# Designing a minibinder for an Agrobacterium DUF4160 protein

The target is a DUF4160 domain-containing protein from the Agrobacterium tumefaciens complex.

Target sequence: MVALLRQHGMRFVIYTADHEPPHAHVYGEGEARIDLVSLGVLTQGGMSDRDVRRAVAVIEENRMLFVQTWRQYHG

Starting binder: GPAALAAEIRRLLPIARRLLRRLDRFEAQVRAGRVDPARYNREMDRFVRAQTLFYPARRRSPEVARLSRQVNARIDRIEDIYAALQQ

In silico complex, binder last:
């Protein structure tokens, strides 16, 4: 895994062995998976809607870092 | 119920303590420059995933919450050390 950011008490991670579509894992009070292209929430388990919205905002603010990291390991 | 929660806490405490010891050992190896990127990524994946074991109980147990925060703080510190070594 590659941990890209920590913000709002959440850890933002890309796994080097993972499936399309391009996505990040977010760990906080629970877990979420967020699509890097659409910014859609793929899964949400135990995270509040507020924390998920904050996570989407962080990914959007840093989208190039996340997408470039994904492509580095997944093409 | 209360009995199930107590049993879960009893199960989790030694797991958390063992995880903290493993994190401290791994930190020492990272500080020494003995951990290549592939191994770092594998071990950190294991630590981050293991941390999720505490999520259900930490809202209901101050002791589990404290240990979970200690685990998270060690993971954060290892990430910072490793990043500094990479520049």
């Amino acid at each position: 895994m590659v941990a890209l950011l920590r913000q709002h008490g959440m850890r933002f991670v890309i796994y080097t062995a993972d499936h399309e579509p391009p996505h990040a894992h977010v760990y906080g009070e629970g877990e979420a998976r967020i699509d890097l292209v659409s910014l859609g929430v793929l899964t949400q388990g135990g995270m509040s809607d507020r924390d998920v919205r904050r996570a989407v905002a962080v990914i959007e603010e840093n989208r190039m870092l996340f997408v470039q990291t994904w492509r580095q390991y997944h093409g | 119920g209360p009995a199930a929660l107590a049993a879960e806490i009893r199960r989790l405490l030694p797991i958390a303590r063992r995880l903290l010891r493993r994190l401290d050992r791994f930190e020492a190896q990272v500080r020494a420059g003995r951990v290549d990127p592939a191994r770092y990524n594998r071990e950190m994946d294991r630590f981050v995933r293991a941390q999720t074991l505490f999520y259900p109980a930490r809202r209901r147990s101050p002791e589990v919450a404290r240990l979970s925060r200690q685990v998270n703080a060690r993971i954060d510190r290892i990430e910072d050390i490793y990043a500094a070594l990479q520049q």

None of these binders has been made or tested; all structures and binding effects are predictions.

## 1. D76N

The starting binder is the first reference. Its D76, on helix 3, forms salt bridges with target R6 and R11, and its backbone hydrogen-bonds to R6.

The predicted verdict on D76N is a neutral change, so the reference stays. N76 rests against R6 and hydrogen-bonds to R11, which suggests that an uncharged amide can stand in for the acid.

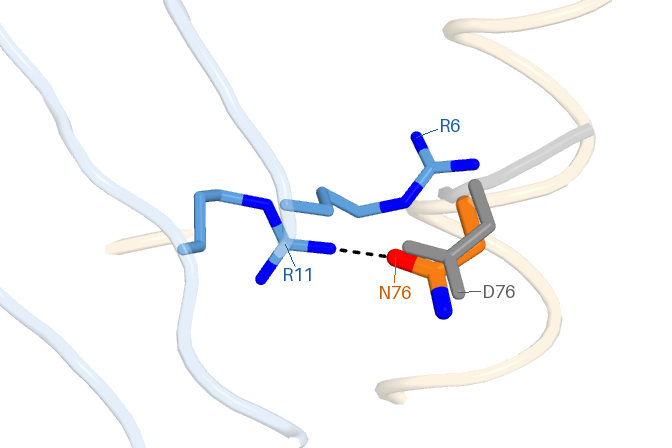
D76N beside target R6 and R11, with the old side chain gray, the new one orange and target residues blue, as in every close-up. These views use one predicted model apiece and draw its polar contacts as dashes; the text follows the consensus of the predictions, so the two can differ.

## 2. Y55H

Binder Y55, on helix 2, lies against G30 in a target loop.

Modelled with the target, the Y55H mutant seems no different as a binder and is not kept. H55 still touches G30 and adds a hydrogen bond to target E31, to no apparent advantage here.

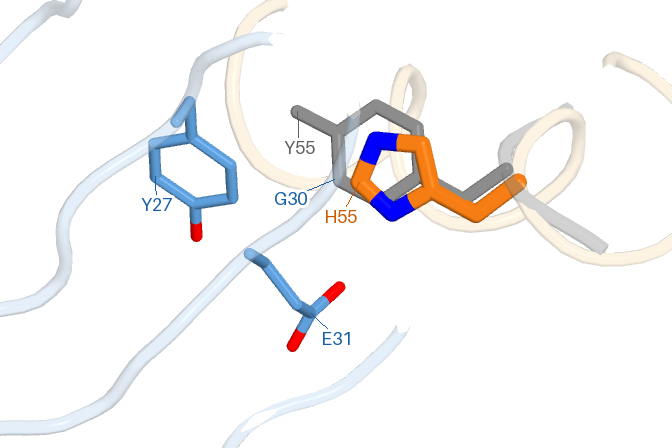
Y55H near target Y27, G30 and E31, with the old binder overlaid on the new pose.

## 3. D76W

Tryptophan replaces binder D76, the acid paired with target R6 and R11.

Were the binder to take on D76W, the expected result would be a loss of binding. The mutant has no reliable pose. Since asparagine is tolerated, the bulky ring is a likelier cause than the missing charge.

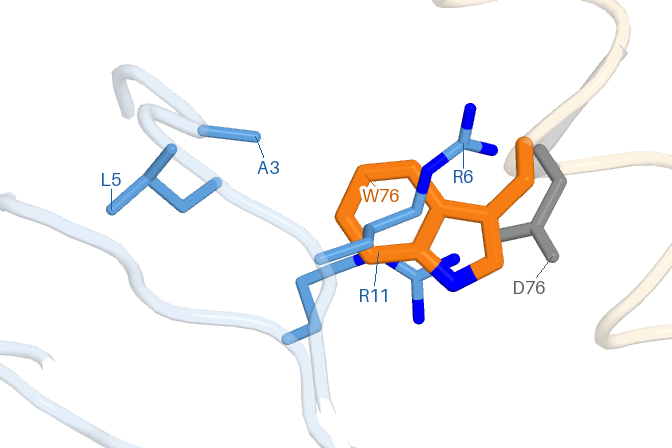
D76W overlaid on the earlier pose, near target A3, L5, R6 and R11.

## 4. D80W

Binder D80, a turn further along helix 3, forms a salt bridge with target R6.

From what the model says, D80W likely diminishes binding greatly. No dependable complex emerges. The change removes a charge partner for R6 and adds bulk, and either could be costly.

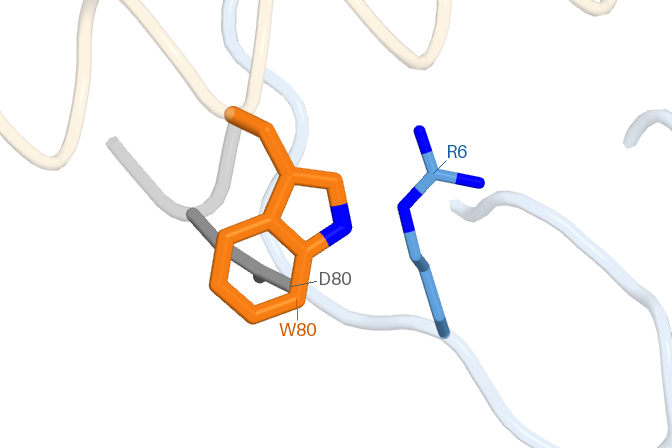
D80W beside target R6.

## 5. V48N

Binder V48, on helix 2, makes nonpolar contact with target M1 and Y27.

In summary, V48N is a predicted setback, and the mutant's placement is uncertain. In this setting, the amide may find nothing to make up for valine's hydrophobic contact.

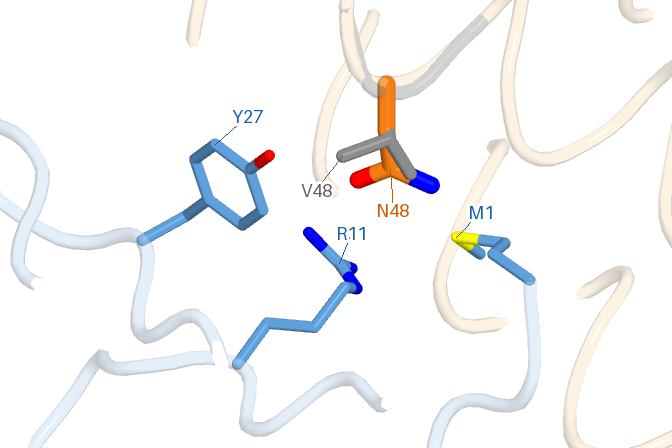
V48N overlaid on the earlier pose, near target M1, R11 and Y27.

## 6. D80S

Serine replaces binder D80, the partner of target R6.

The modelled D80S mutant is seemingly a weaker binder, with no trustworthy pose. Serine is small, so bulk cannot be the whole problem at this position; the lost salt bridge probably matters.

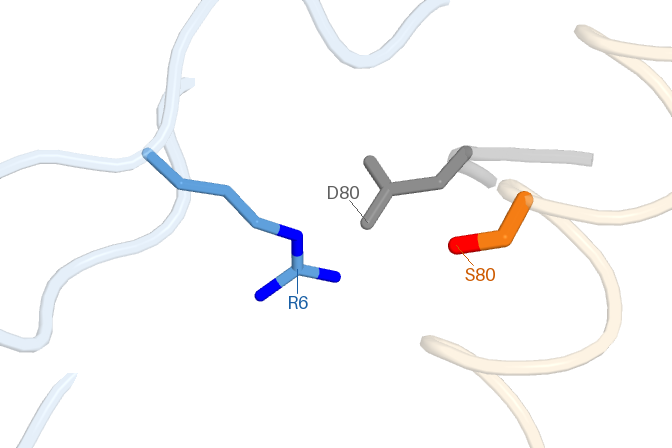
D80S beside target R6.

## 7. D80T

Here threonine replaces binder D80 opposite target R6.

If the binder adopted D80T, binding would be expected to weaken. Again the position on the target is unresolved. Tryptophan, serine and threonine all lack a negative charge, which suggests that R6 needs an acid here.

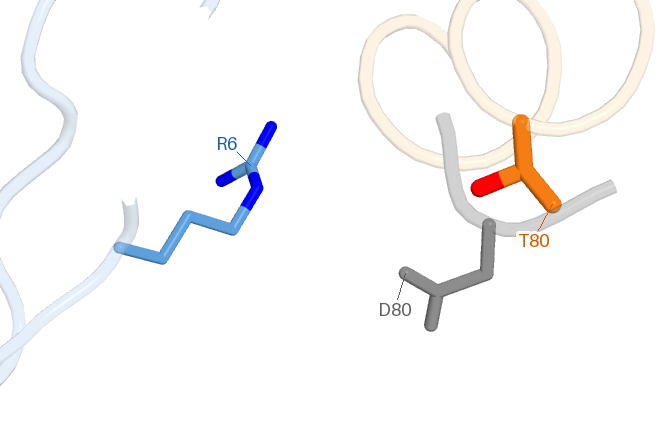
D80T beside target R6.

## 8. D76N and E79W

Both changes lie on helix 3 of the reference, still the starting binder. D76 and E79 each form salt bridges with target R6 and R11, and E79 also touches A3.

According to the model, the pair likely enhances binding, and this mutant becomes the reference. W79 lies across target A3, L5, R6 and R11, while N76 hydrogen-bonds to R11 and the G9 backbone. On helix 2, binder Q51 and Y55 gain contacts in the target's G28–G30 loop, while N41 and M44 leave target M1.

Because D76N alone is neutral, the gain probably comes from W79, by itself or together with N76. Its broad ring suits a strand surface made of small or aliphatic residues and arginine stems.

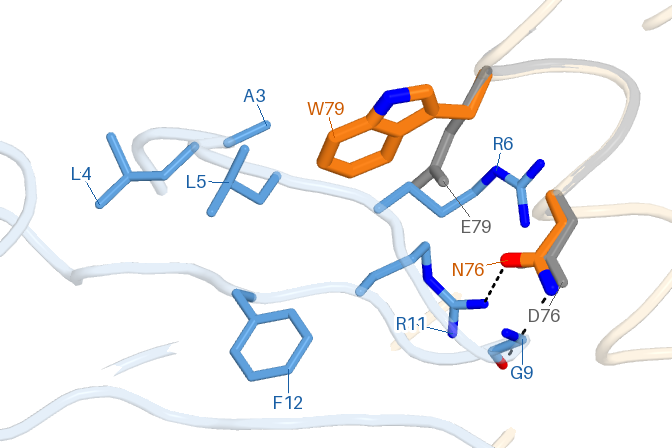
E79W and D76N near target A3, L5, R6, G9 and R11, with the old binder overlaid on the new pose.

## 9. Q51L and R59M

On the reference's helix 2, Q51 hydrogen-bonds to target R11 and the G28 backbone, and R59 to the G46 backbone.

Taken together, Q51L and R59M are a predicted setback and are dropped. L51 only grazes R11 and G28, and M59 has no lasting target contact. Nonpolar side chains cannot replace these hydrogen bonds, a plausible cause, though the cost cannot be divided between the changes.

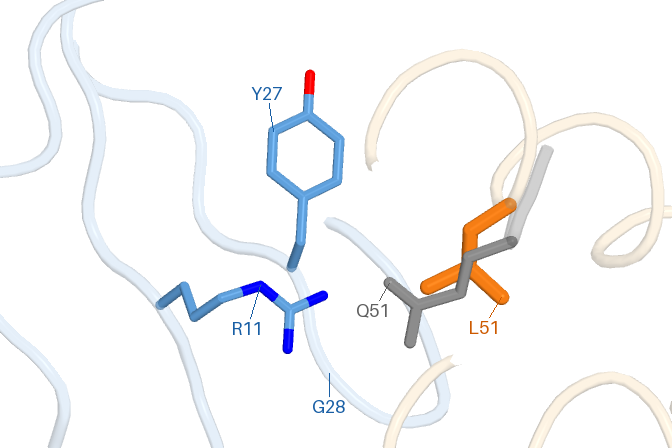
Q51L near target R11, Y27 and G28.

## 10. Y55F and I75D

Binder Y55 now lies along target G28 to E31, hydrogen-bonding to the G28 and G30 backbone. Binder I75, on helix 3, leans on target R11.

In the modelled complex, this mutant appears to be a far weaker binder, with no credible pose. Phenylalanine lacks tyrosine's hydroxyl, and aspartate puts a charge in place of a nonpolar surface. Either or both could be responsible.

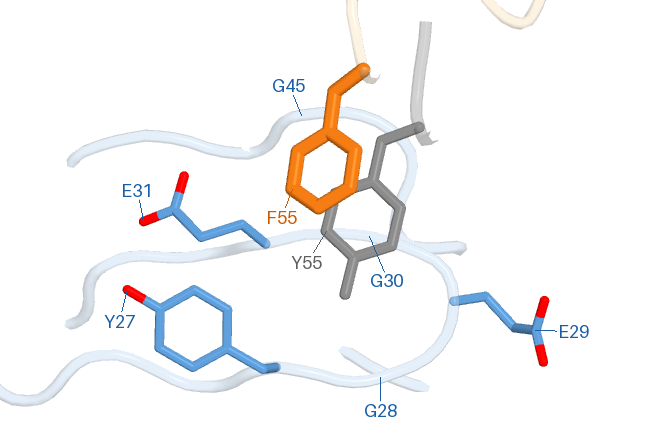
Y55F near target Y27 to E31 and G45.

## 11. Y55H

Histidine again replaces Y55, now in the N76/W79 reference, where the tyrosine lines target G28 to E31.

With Y55H, the predicted result is an improvement in binding, and the mutant becomes the reference. H55 hydrogen-bonds to E31 and to the G28 and E29 backbone while resting on G30. Binder S68 also gains a hydrogen bond to the E29 backbone.

A compact polar ring plausibly suits this glycine-rich loop and its accessible backbone. The same change is neutral in the starting binder, so its value seems to depend on the contacts that arrive with N76 and W79.

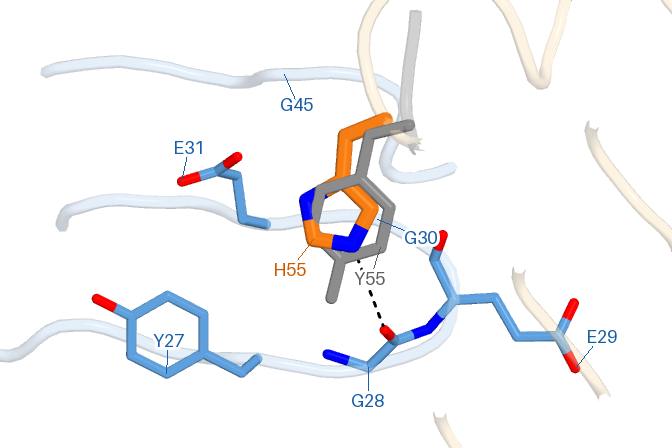
Y55H near target Y27 to E31 and G45.

## 12. I75Q

Glutamine replaces binder I75, which sits against target R11.

The model indicates that I75Q likely weakens binding sharply, and it cannot place the mutant with confidence. R11 may need a nonpolar neighbor along its stem. That would also fit the mutant containing I75D, although Y55F confounds that case.

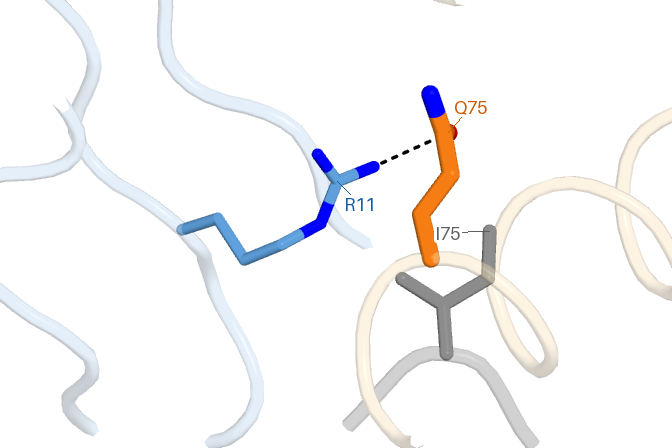
I75Q beside target R11.

## 13. H55T

Binder H55 hydrogen-bonds to target E31 and the G28 and E29 backbone, and touches G30.

The computed verdict on H55T is a major setback. T55 keeps a hydrogen bond to E31 and touches target G45, but leaves G28 to G30. Binder S68 and N76 also lose hydrogen bonds to the target backbone. Threonine is probably too short to hold the loop, and E31 alone appears insufficient.

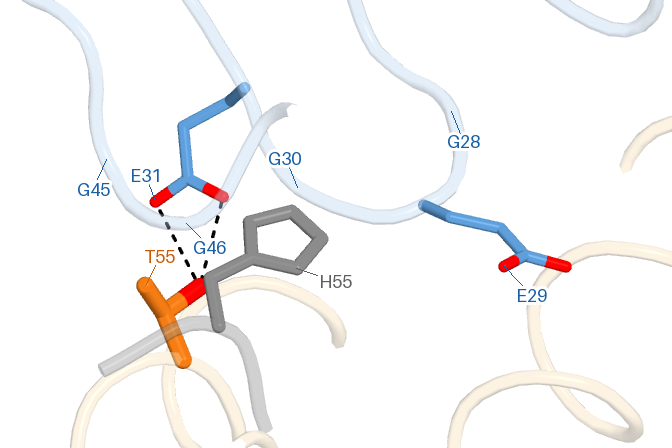
H55T near target G28 to E31, G45 and G46.

## 14. V48N

Asparagine again replaces V48, which touches target M1 and Y27, this time in the H55/N76/W79 reference.

Modelled on the target, this mutant is seemingly a stronger binder, and it becomes the reference. N48 stays against Y27 and hydrogen-bonds to R11. Binder D45 and R49 gain contacts with target Y15, while H55 loses its hydrogen bond to E31.

The same change is unfavorable in the starting binder. Perhaps the intervening changes, which include removing two acids beside R11, leave that arginine available to the new amide.

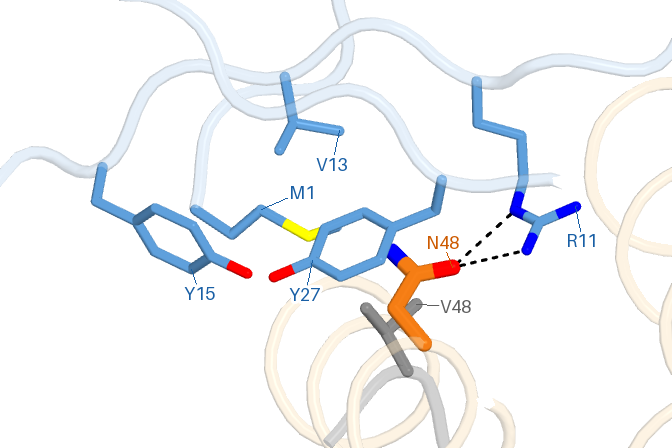
V48N near target M1, R11, V13, Y15 and Y27.

## 15. R59K and N72G

In the reference, R59 only brushes target G46 to S48. N72, on helix 3, hydrogen-bonds to target R11 and the G9 backbone and touches G28.

Were both changes adopted, the predicted result would be a loss of binding. K59 remains marginal, G72 scarcely reaches R11, and binder N76 loses its hydrogen bond to G9. Removing the well-connected N72 side chain is a plausible cause, but neither change is tested alone.

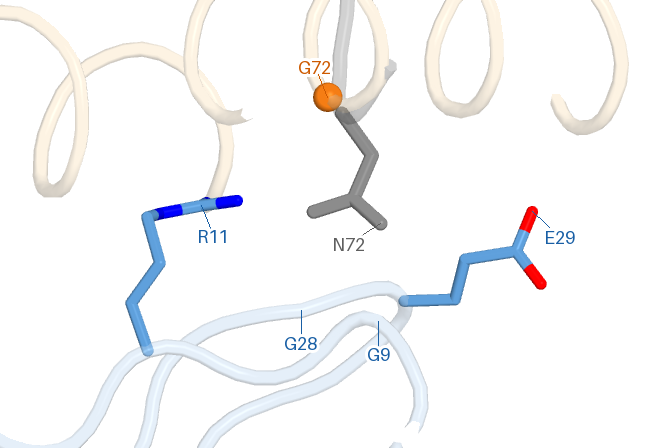
N72G near target G9, R11, G28 and E29.

## 16. H55R

Binder H55 now rests on target G30 and hydrogen-bonds to its backbone.

Going by the model, H55R likely diminishes binding greatly. R55 forms a salt bridge with target E31 and reaches G45 and G46, but leaves G30. Binder R58 and S68 lose their contacts with target E29. As with threonine, engaging E31 apparently cannot compensate for releasing the loop backbone.

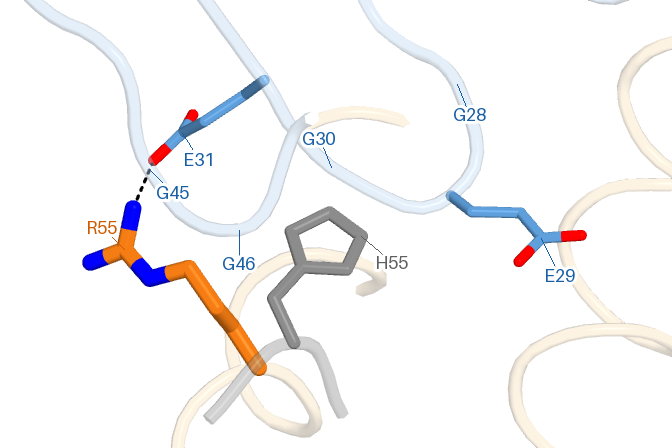
H55R near target G28 to E31, G45 and G46.

## What this target wants

The best design is mutant 14, carrying V48N, Y55H, D76N and E79W. It is predicted to bind far better than the starting binder, with a confidently modelled interface.

Final binder: GPAALAAEIRRLLPIARRLLRRLDRFEAQVRAGRVDPARYNREMDRFNRAQTLFHPARRRSPEVARLSRQVNARINRIWDIYAALQQ

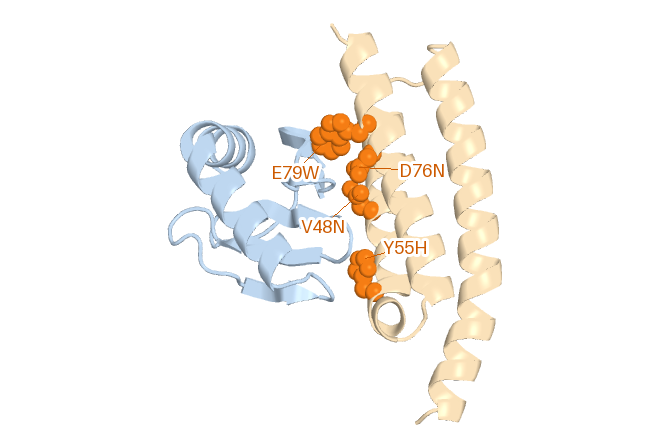
The final complex, with the target pale blue, the binder pale orange and the side chains that differ from the start as orange spheres.

On binder helix 3, the predictions favor tryptophan at 79 across the target strand surface from A3 to V13, nonpolar isoleucine at 75 against target R11, and an acid at 80 facing target R6. They also favor neutral amides around R11 at binder positions 48, 51, 72 and 76, though 51 and 72 are probed only in paired changes.

At the target's G28–G30 loop, they favor histidine at binder position 55, contacting the backbone, with binder R58 and S68 engaging target E29. Both H55 and N48 help only in later references, so they are best used with N76 and W79.

The predictions argue against a bulky ring at 76, a polar residue at 75, removing the charge at 80, and side chains at 55 that reach E31 at the expense of the loop.